A tryptophan sits on a strand of the target, a DUF4365 domain-containing protein from Bradyrhizobium, at a site that mixes aromatic rings with positively charged side chains. Facing it is a 68-residue minibinder with two helices.

Target sequence: MRPMFTVHAGEFLVGQHIETNFKDKRVWLPSKDTGVDLLVTNARNSRGITLQVKFSRDFLPIMKLAASTRKHLQACTWFSFDRSKIAQSPADFWVLVLLGFESKSRDYLVVKPEELLNRLDKLHGKTARHQVYVWVTDDHQAWLARGLSMAETKAIGEGSFGHRDRDVSRFLNNWSPIDRL

Starting binder: QEELEDIMEDLMYALPDAISMMRKAEAKLASSSSDDDDDDEELIEMYRGMIQYLLREMMMVMYLLLNQ

Folding the sequences together gives this model.
């Protein structure tokens, strides 16, 4: 029997992160796969939110960027999503687990699925499948990066890039929905 | 197994998308002024690296699927 990636690797990381950082919250695993990976409740179980967890792939070939530009990038992640699964998601929030280079860091994009979808549709149209690149900088910005020019890519690394619909920095490591439970 | 099949599906969508993005950059380089050439060439090389990575991942996943 070969060792395998666990089916719940991304869910485990998120659940562990929540339990470690919010000791008064409870993390529950649904027994049935219904598009919700985790339920998080307050201690009394009187309030809760549901989470869908998505685990990123890593763009290791990013090494072809200039060293000065790459120096300021902490993660260059990608996801492939079926648009209908975003649109029809029953989860209150999606948690995109953003693995840094060589898996040395973990960041989390905590976002409502409708907010994510609205941005993707605005940027790329209502395609059946969205390829999503999330780039994280060492000064804690996060950007939807698919389709950027090299000049725009370098601007992200230099801290001079601005784009309202691509800026997802306010969702980066933003656990306020859990904290408020 | 289901996890490997999900990974293969993601790769099967991601690879053509990366190729399309590289082809757009190549087309821009062919039609653009010399001022943009270095940036367009760097973008092409970034996508080429990503395509090579995706191909290696697809081959690995296919090997694992065939040996189950």
């Amino acid at each position: 029997m070969r060792p395998m990636f666990t089916v719940h690797a991304g869910e485990f990381l998120v659940g562990q992160h929540i339990e470690t950082n919010f000791k008064d919250k409870r993390v529950w695993l649904p027994s049935k796969d219904t598009g919700v990976d985790l339920l998080v409740t307050n201690a009394r179980n009187s309030r809760g939110i549901t989470l869908q967890v998505k685990f990123s792939r890593d763009f290791l070939p990013i090494m072809k960027l200039a060293a000065s530009t790459r120096k300021h990038l902490q993660a260059c992640t990608w996801f492939s999503f079926d648009r209908s699964k975003i649109a029809q998601s029953p989860a209150d929030f999606w948690v995109l687990v953003l693995l840094g280079f060589e898996s040395k860091s973990r960041d989390y994009l905590v976002v409502k699925p409708e907010e994510l979808l609205n941005r993707l549709d605005k940027l790329h149209g209502k395609t059946a499948r969205h390829q999503v690149y999330v780039w994280v900088t060492d000064d804690h910005q996060a950007w939807l990066a698919r389709g950027l020019s090299m000049a725009e890519t370098k601007a992200i690394g230099e801290g001079s890039f601005g784009h309202r619909d691509r800026d997802v920095s306010r969702f980066l490591n933003n656990w306020s929905p859990i904290d408020r439970l | 197994q289901e996890e490997l099949e999900d990974i293969m599906e993601d790769l099967m969508y991601a690879l053509p998308d990366a190729i399309s993005m590289m082809r757009k950059a190549e087309a821009k380089l062919a039609s653009s002024s010399s001022d943009d050439d270095d940036d367009d060439e760097e973008l092409i090389e970034m996508y080429r690296g990503m395509i090579q990575y995706l191909l290696r991942e697809m081959m690995m996943v296919m090997y694992l699927l065939l040996n189950q």

All structures and outcomes here are computed, and none has been confirmed by experiment.

That tryptophan is the target's Trp78, and both binder helices reach it. The first also meets the target's Arg57, Arg129 and Arg146, while the second runs past Phe59, Pro61, Tyr133, Met150 and Lys154. Every mutation is in the binder, and each mutant is compared with the working design, the best one so far.

## Mutant 1: Asp10

What does changing aspartate 10 to lysine do to binding?

Prediction: It weakens binding greatly. Asp10, on the first helix, forms salt bridges with the target's Arg57 and Arg129 and rests against Trp78 and Ser80. The mutant cannot be placed reliably on the target, probably because lysine brings a positive charge between two arginines. Asp10 stays.

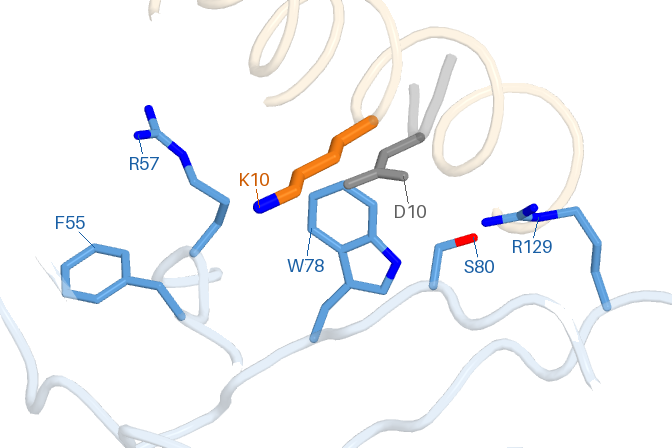
Aspartate 10 to lysine near the target's Arg57, Trp78 and Arg129, with the old side chain gray, the new one orange and target residues blue. The close-ups each come from a single predicted structure, whose polar contacts are dashed; only those that persist from model to model count as bonds in the text.

## Mutant 2: Leu64

Is the leucine 64 to lysine mutant worse at binding than the working design?

Prediction: No, it is about equivalent. Late in the second helix, neither side chain keeps steady contact with the target, which may explain why a charge is tolerated. Leu64 is kept.

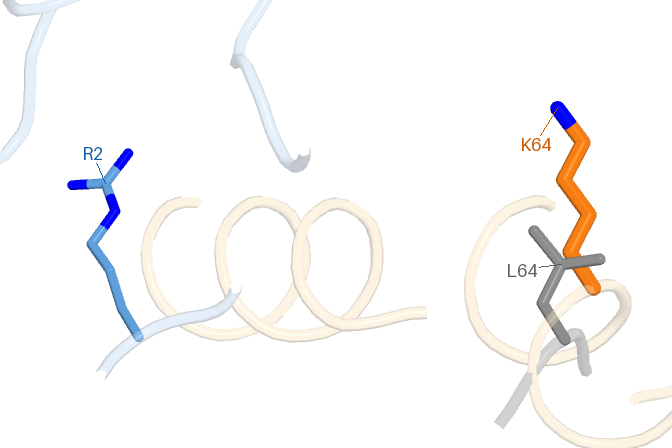
Leucine 64 to lysine, with the target's Arg2.

## Mutant 3: Tyr47

Is tyrosine 47 to phenylalanine bad news for binding?

Prediction: Yes, binding suffers. Tyr47, on the second helix, only grazes the target's Gly147. Without the hydroxyl, the ring packs against the target's Tyr133. The binder's Met50 loses Tyr133 and gains Trp78, while its Met46 gains Phe59. These rearranged contacts offer no clear reason for the loss. Tyr47 stays.

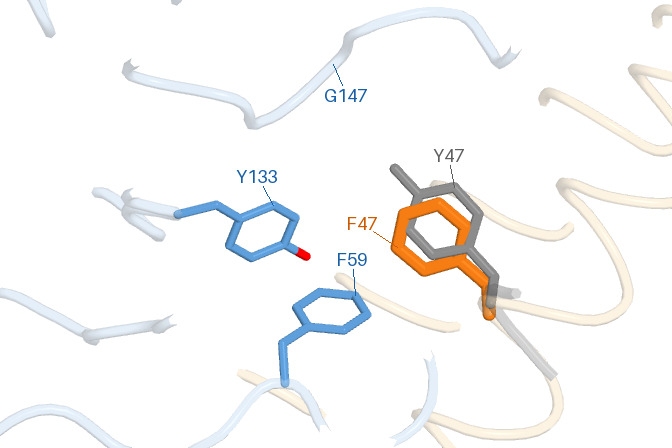
Tyrosine 47 to phenylalanine, with the target's Phe59, Tyr133 and Gly147.

## Mutant 4: Glu3, Leu11, Tyr53 and Leu64

Does combining glutamate 3 to alanine, leucine 11 to glycine, tyrosine 53 to glutamate and leucine 64 to tyrosine compromise binding?

Prediction: Yes, it does, and the modelled placement becomes uncertain. Glu3 and Leu64 have no steady target contacts, but Leu11 packs on the target's Trp78 and Tyr53 on Pro61. Glycine removes a hydrophobic side chain and may loosen the first helix, while glutamate replaces a ring with a charge. No single mutation can be blamed, and none is kept.

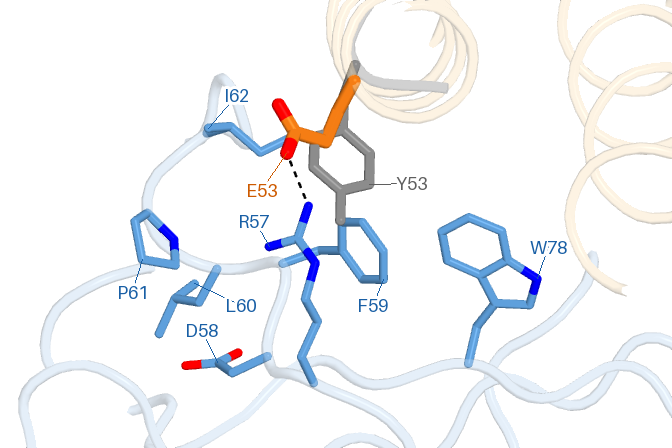
Tyrosine 53 to glutamate, with target residues including Leu60, Pro61 and Trp78.

## Mutant 5: Gln1

What does changing glutamine 1 to phenylalanine do to binding?

Prediction: Nothing notable; binding holds steady. At the binder's loose N-terminus, neither glutamine nor the aromatic ring finds a lasting partner on the target. The mutation is set aside.

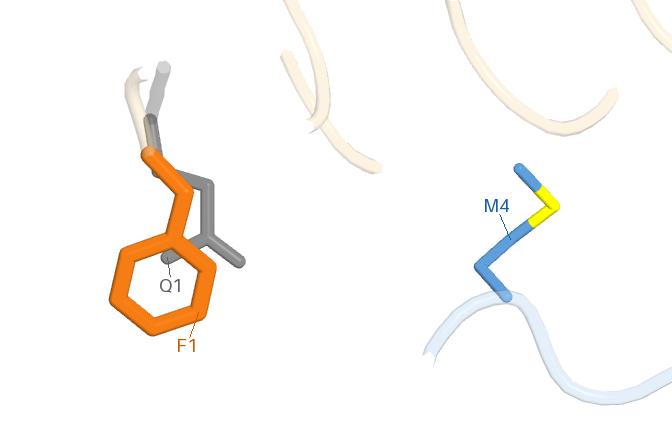
Glutamine 1 to phenylalanine, with the target's Met4.

## Mutant 6: Tyr13, Met21, Glu42 and Tyr53

Is a mutant with tyrosine 13 to aspartate, methionine 21 to lysine, glutamate 42 to glycine and tyrosine 53 to asparagine worse at binding?

Prediction: Yes, far worse, with no dependable placement. In the working design, Tyr13 lies against the target's Arg129, Met21 against Gly147 and Tyr53 against Pro61, while Glu42 packs on Met150 and pairs with Lys154. Disturbing both helices at once probably removes too much support, though the individual costs are unknown. All four are dropped.

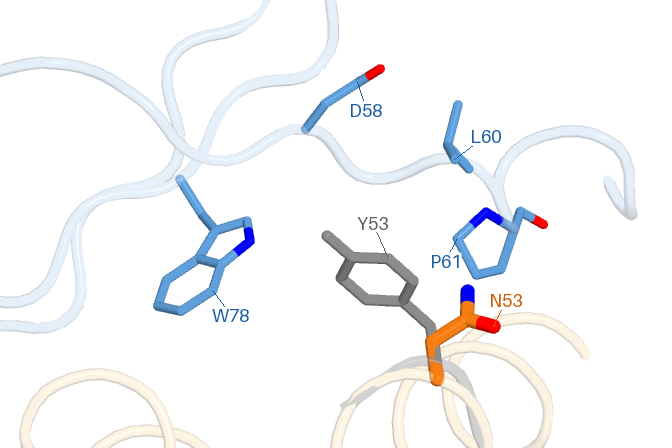
Tyrosine 53 to asparagine, overlaid on the earlier design's pose, with the target's Asp58, Leu60, Pro61 and Trp78.

## Mutant 7: Gln1

Is glutamine 1 to asparagine bad news for binding?

Prediction: No, good news: binding improves. The shorter amide makes no steady target contact, just like the original, so the contacts do not explain the gain. Asn1 enters the working design.

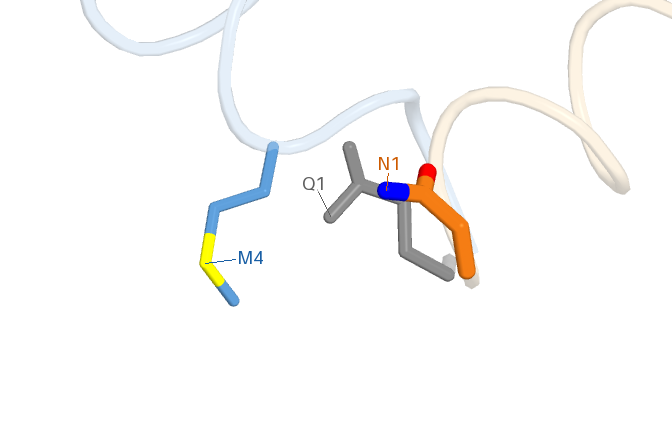
Glutamine 1 to asparagine, with the target's Met4.

## Mutant 8: Asp17

Does changing aspartate 17 to isoleucine compromise binding?

Prediction: Yes, severely. Asp17, on the first helix, forms a salt bridge with the target's Arg146 and packs against Gln131. The mutant has no reliable placement, plausibly because a branched hydrocarbon cannot replace the charge pairing. Asp17 stays.

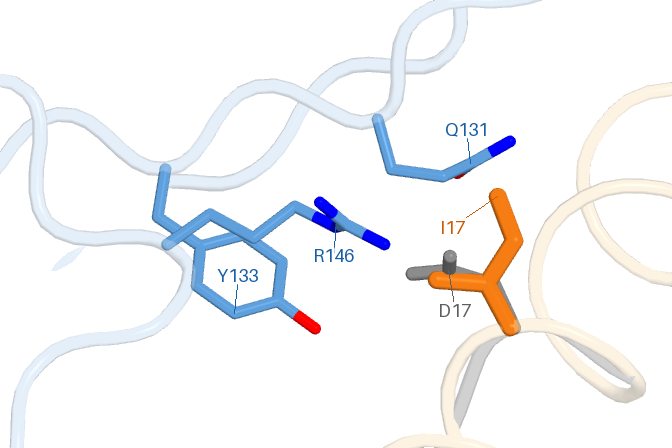
Aspartate 17 to isoleucine, overlaid on the earlier design's pose, with the target's Gln131, Tyr133 and Arg146.

## Mutant 9: Asp17

What does changing aspartate 17 to tryptophan do to binding?

Prediction: It weakens binding greatly, again leaving the placement uncertain. An indole can stack against arginine, but here it appears no substitute for the salt bridge to the target's Arg146. Both replacements tried are larger and uncharged, so size, charge or both may matter. Asp17 is retained.

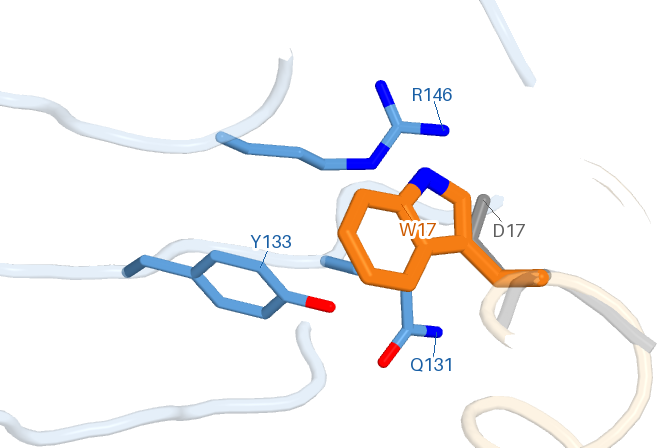
Aspartate 17 to tryptophan, overlaid on the earlier design's pose, with the target's Gln131, Tyr133 and Arg146.

## Mutant 10: Met21

Is the methionine 21 to leucine mutant worse at binding than the working design?

Prediction: No, it is better. Met21, one helical turn beyond Asp17, now packs on the target's Arg146 and Gly147, and leucine keeps only Arg146. Added contact therefore does not explain the gain; a less flexible side chain that suits a helix might. Leu21 is carried forward.

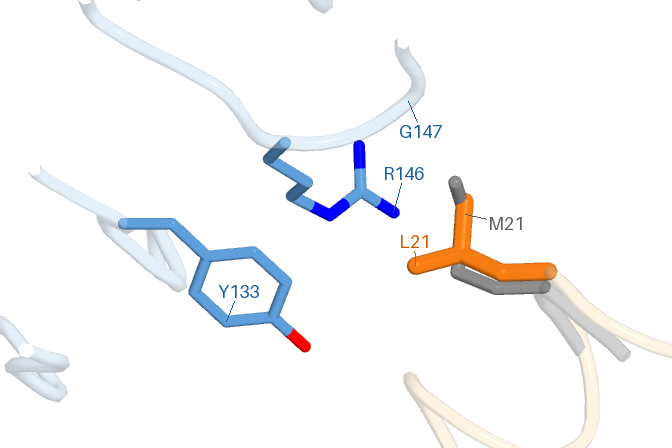
Methionine 21 to leucine, with the target's Tyr133, Arg146 and Gly147.

## Mutant 11: Gly49

Is glycine 49 to alanine bad news for binding?

Prediction: No, the news is neutral. Gly49, on the second helix, brushes the target's Pro61, whereas alanine brushes Ile62, and the binder's Met50 loses contact with Leu60. The extra methyl seems to fit at this edge without adding much. Gly49 remains.

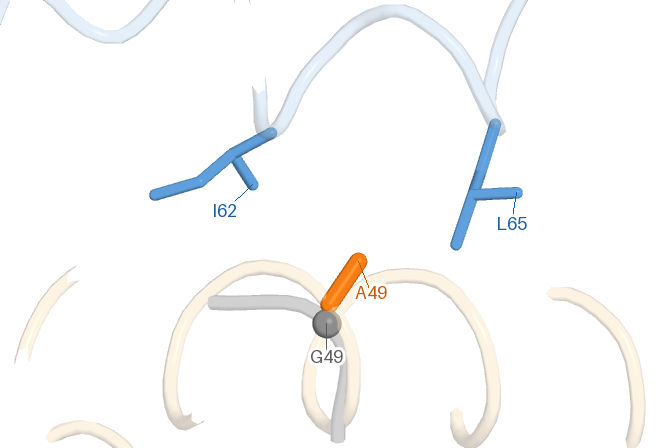
Glycine 49 to alanine, with the target's Ile62 and Leu65.

## Mutant 12: Leu54

Does changing leucine 54 to serine compromise binding?

Prediction: No, it is an improvement. Leu54, on the second helix, only skims the target's Trp78 at this stage, and serine has no steady contact. Elsewhere, the binder's Leu21 gains Tyr133, Glu42 gains Leu65 and Leu43 gains Ser149, while Glu42 loses its salt bridge to Lys154 and Met50 loses Leu60. The benefit may come from the binder settling differently. Ser54 joins the working design.

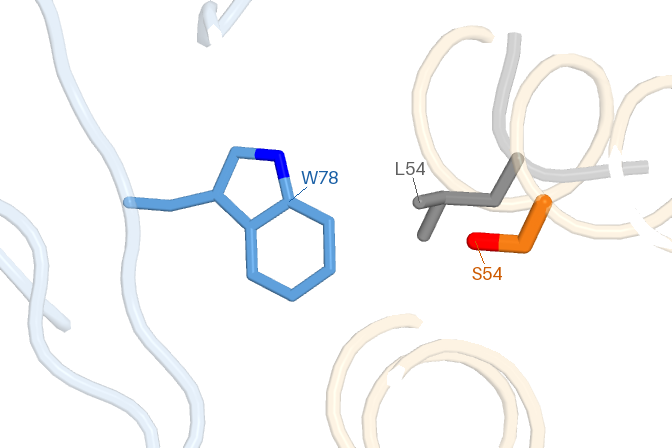
Leucine 54 to serine, with the target's Trp78.

## Mutant 13: Glu9, Tyr13, Leu21 and Leu43

What do glutamate 9 to asparagine, tyrosine 13 to phenylalanine, leucine 21 to asparagine and leucine 43 to alanine together do to binding?

Prediction: They weaken it greatly, and no trustworthy placement emerges. Glu9 forms a salt bridge with the target's Arg129, which Tyr13 also packs against. Leu21 covers Tyr133 and Arg146, and Leu43 covers Ser149 and Met150. Losing a charge and two hydrophobic leucines could explain the result, but the effects cannot be separated. None is kept.

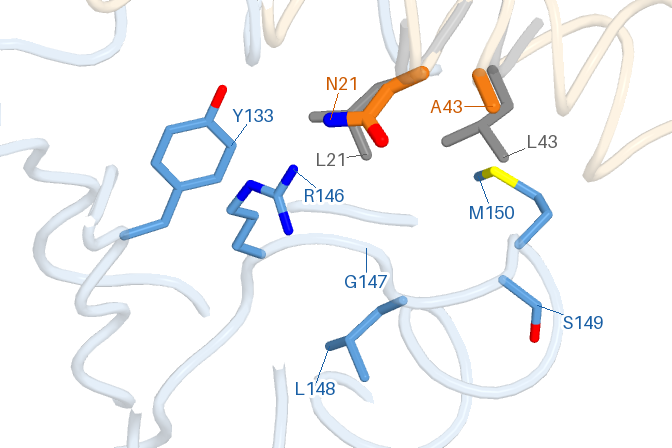
Leucine 21 to asparagine and leucine 43 to alanine, overlaid on the earlier design's pose, with target residues including Tyr133, Arg146, Ser149 and Met150.

## Mutant 14: Glu42

Is the glutamate 42 to methionine mutant worse at binding than the working design?

Prediction: Yes, much worse. Glu42, early in the second helix, packs on the target's Leu65 and Met150 and hydrogen-bonds to the backbone of Ala66. Methionine is a poor partner for that bond, which may be why the mutant cannot be placed reliably in this setting. The working design is unchanged.

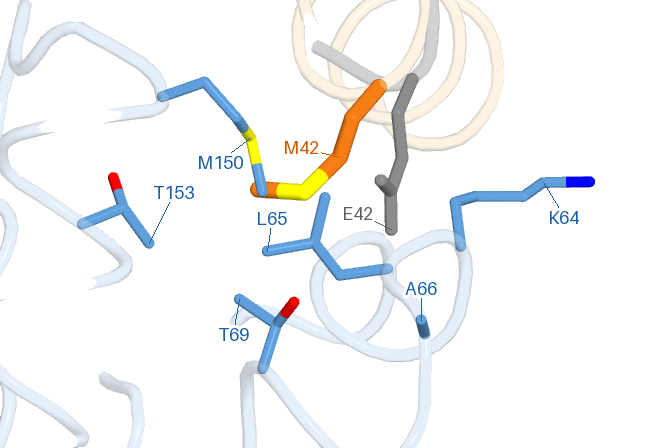
Glutamate 42 to methionine, overlaid on the earlier design's pose, with target residues including Leu65, Ala66 and Met150.

## Mutant 15: Leu43

Is leucine 43 to glutamine bad news for binding?

Prediction: Yes, binding suffers badly. Leu43 packs on the target's Ser149 and Met150. Glutamine keeps Met150, loses Ser149 and adds a hydrogen bond to the backbone of Leu148. That bond apparently does not repay the cost of putting a polar amide where a hydrophobic side chain fits. Leu43 stays.

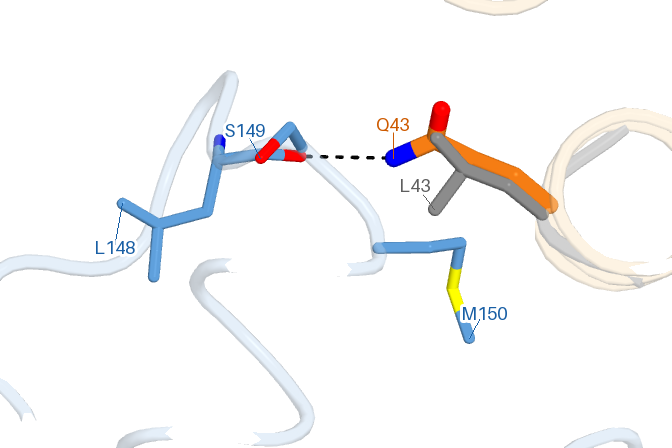
Leucine 43 to glutamine, with the target's Leu148, Ser149 and Met150.

## Mutant 16: Glu42, Met50, Tyr53 and Ser54

Does combining glutamate 42 to methionine, methionine 50 to phenylalanine, tyrosine 53 to glutamine and serine 54 to leucine compromise binding?

Prediction: No, it is an improvement. Phe50 keeps methionine's contacts with the target's Phe59, Pro61 and Trp78 and adds Tyr133, setting a ring in an aromatic cluster. Gln53 packs on Leu60, as tyrosine did, and adds hydrogen bonds to the backbone of Asp58 and Leu60. The restored Leu54 packs on Trp78. Met42 gives up Leu65 and the Ala66 bond, keeps Met150 and gains Lys154, while the binder's Met46 loses Pro61, Ile62 and Leu65.

Met42 alone is predicted to be very costly, and Ser54 earlier comes out ahead of leucine, so these positions seem to depend on their neighbors. The credit belongs to the set, and all four are carried forward.

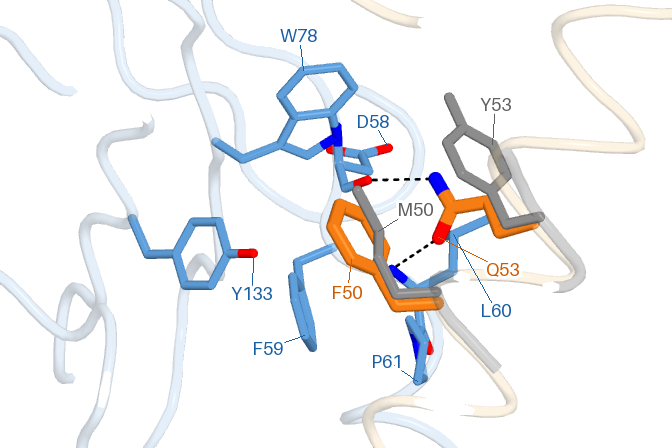
Methionine 50 to phenylalanine and tyrosine 53 to glutamine, with the target's Asp58, Phe59, Leu60, Pro61, Trp78 and Tyr133.

## Mutant 17: Tyr47

What does changing tyrosine 47 to tryptophan do to binding?

Prediction: Nothing notable; binding holds steady. Tyr47 lightly touches the target's Tyr133, Gly147 and Leu148, whereas tryptophan packs on Phe59 and Tyr133. The binder's Leu21 loses Tyr133, and Met42 trades Lys154 for Leu65, so gains and losses may cancel. Tyr47 stays.

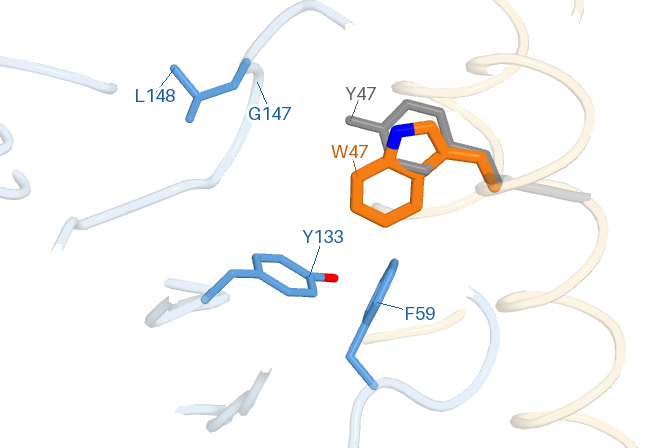
Tyrosine 47 to tryptophan, with the target's Phe59, Tyr133, Gly147 and Leu148.

## The final design

Mutant 16 is the best overall, with a confidently modelled interface and much better predicted binding than the start. It carries Asn1, Leu21, Met42, Phe50 and Gln53, with position 54 back to its original leucine.

Final binder: NEELEDIMEDLMYALPDAISLMRKAEAKLASSSSDDDDDDEMLIEMYRGFIQQLLREMMMVMYLLLNQ

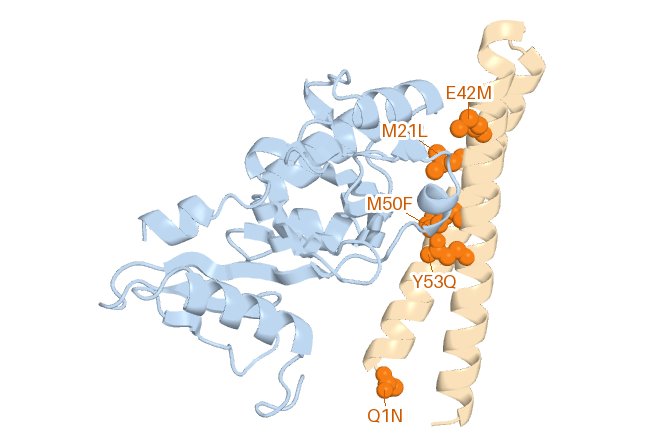
The final complex, with the target pale blue, the binder pale orange and side chains that differ from the start as orange spheres.

## What this target wants

On the binder's first helix, the predictions favor acidic side chains facing the target's arginines: Asp10 at Arg129 and Asp17 at Arg146. Glu9 also pairs with Arg129, though it is never tested alone. Leucine suits position 21, against the target's Tyr133 and Arg146.

Around the target's Trp78, the best model places the binder's nonpolar Leu11, Ala14, Phe50 and Leu54, with Gln53 bonding to the nearby target backbone. Support for Phe50, Gln53, Leu54 and Met42 applies to them as a group. At the target's Met150, the predictions favor hydrophobic Leu43, with the binder's Asp39 pairing with Lys154 alongside. Position 47 takes tyrosine or tryptophan, and asparagine is preferred at position 1 for no visible reason.

The predictions argue against a positive charge at binder position 10, bulky uncharged residues at 17, a polar amide at 43, phenylalanine at 47, and methionine at 42 without its companion mutations.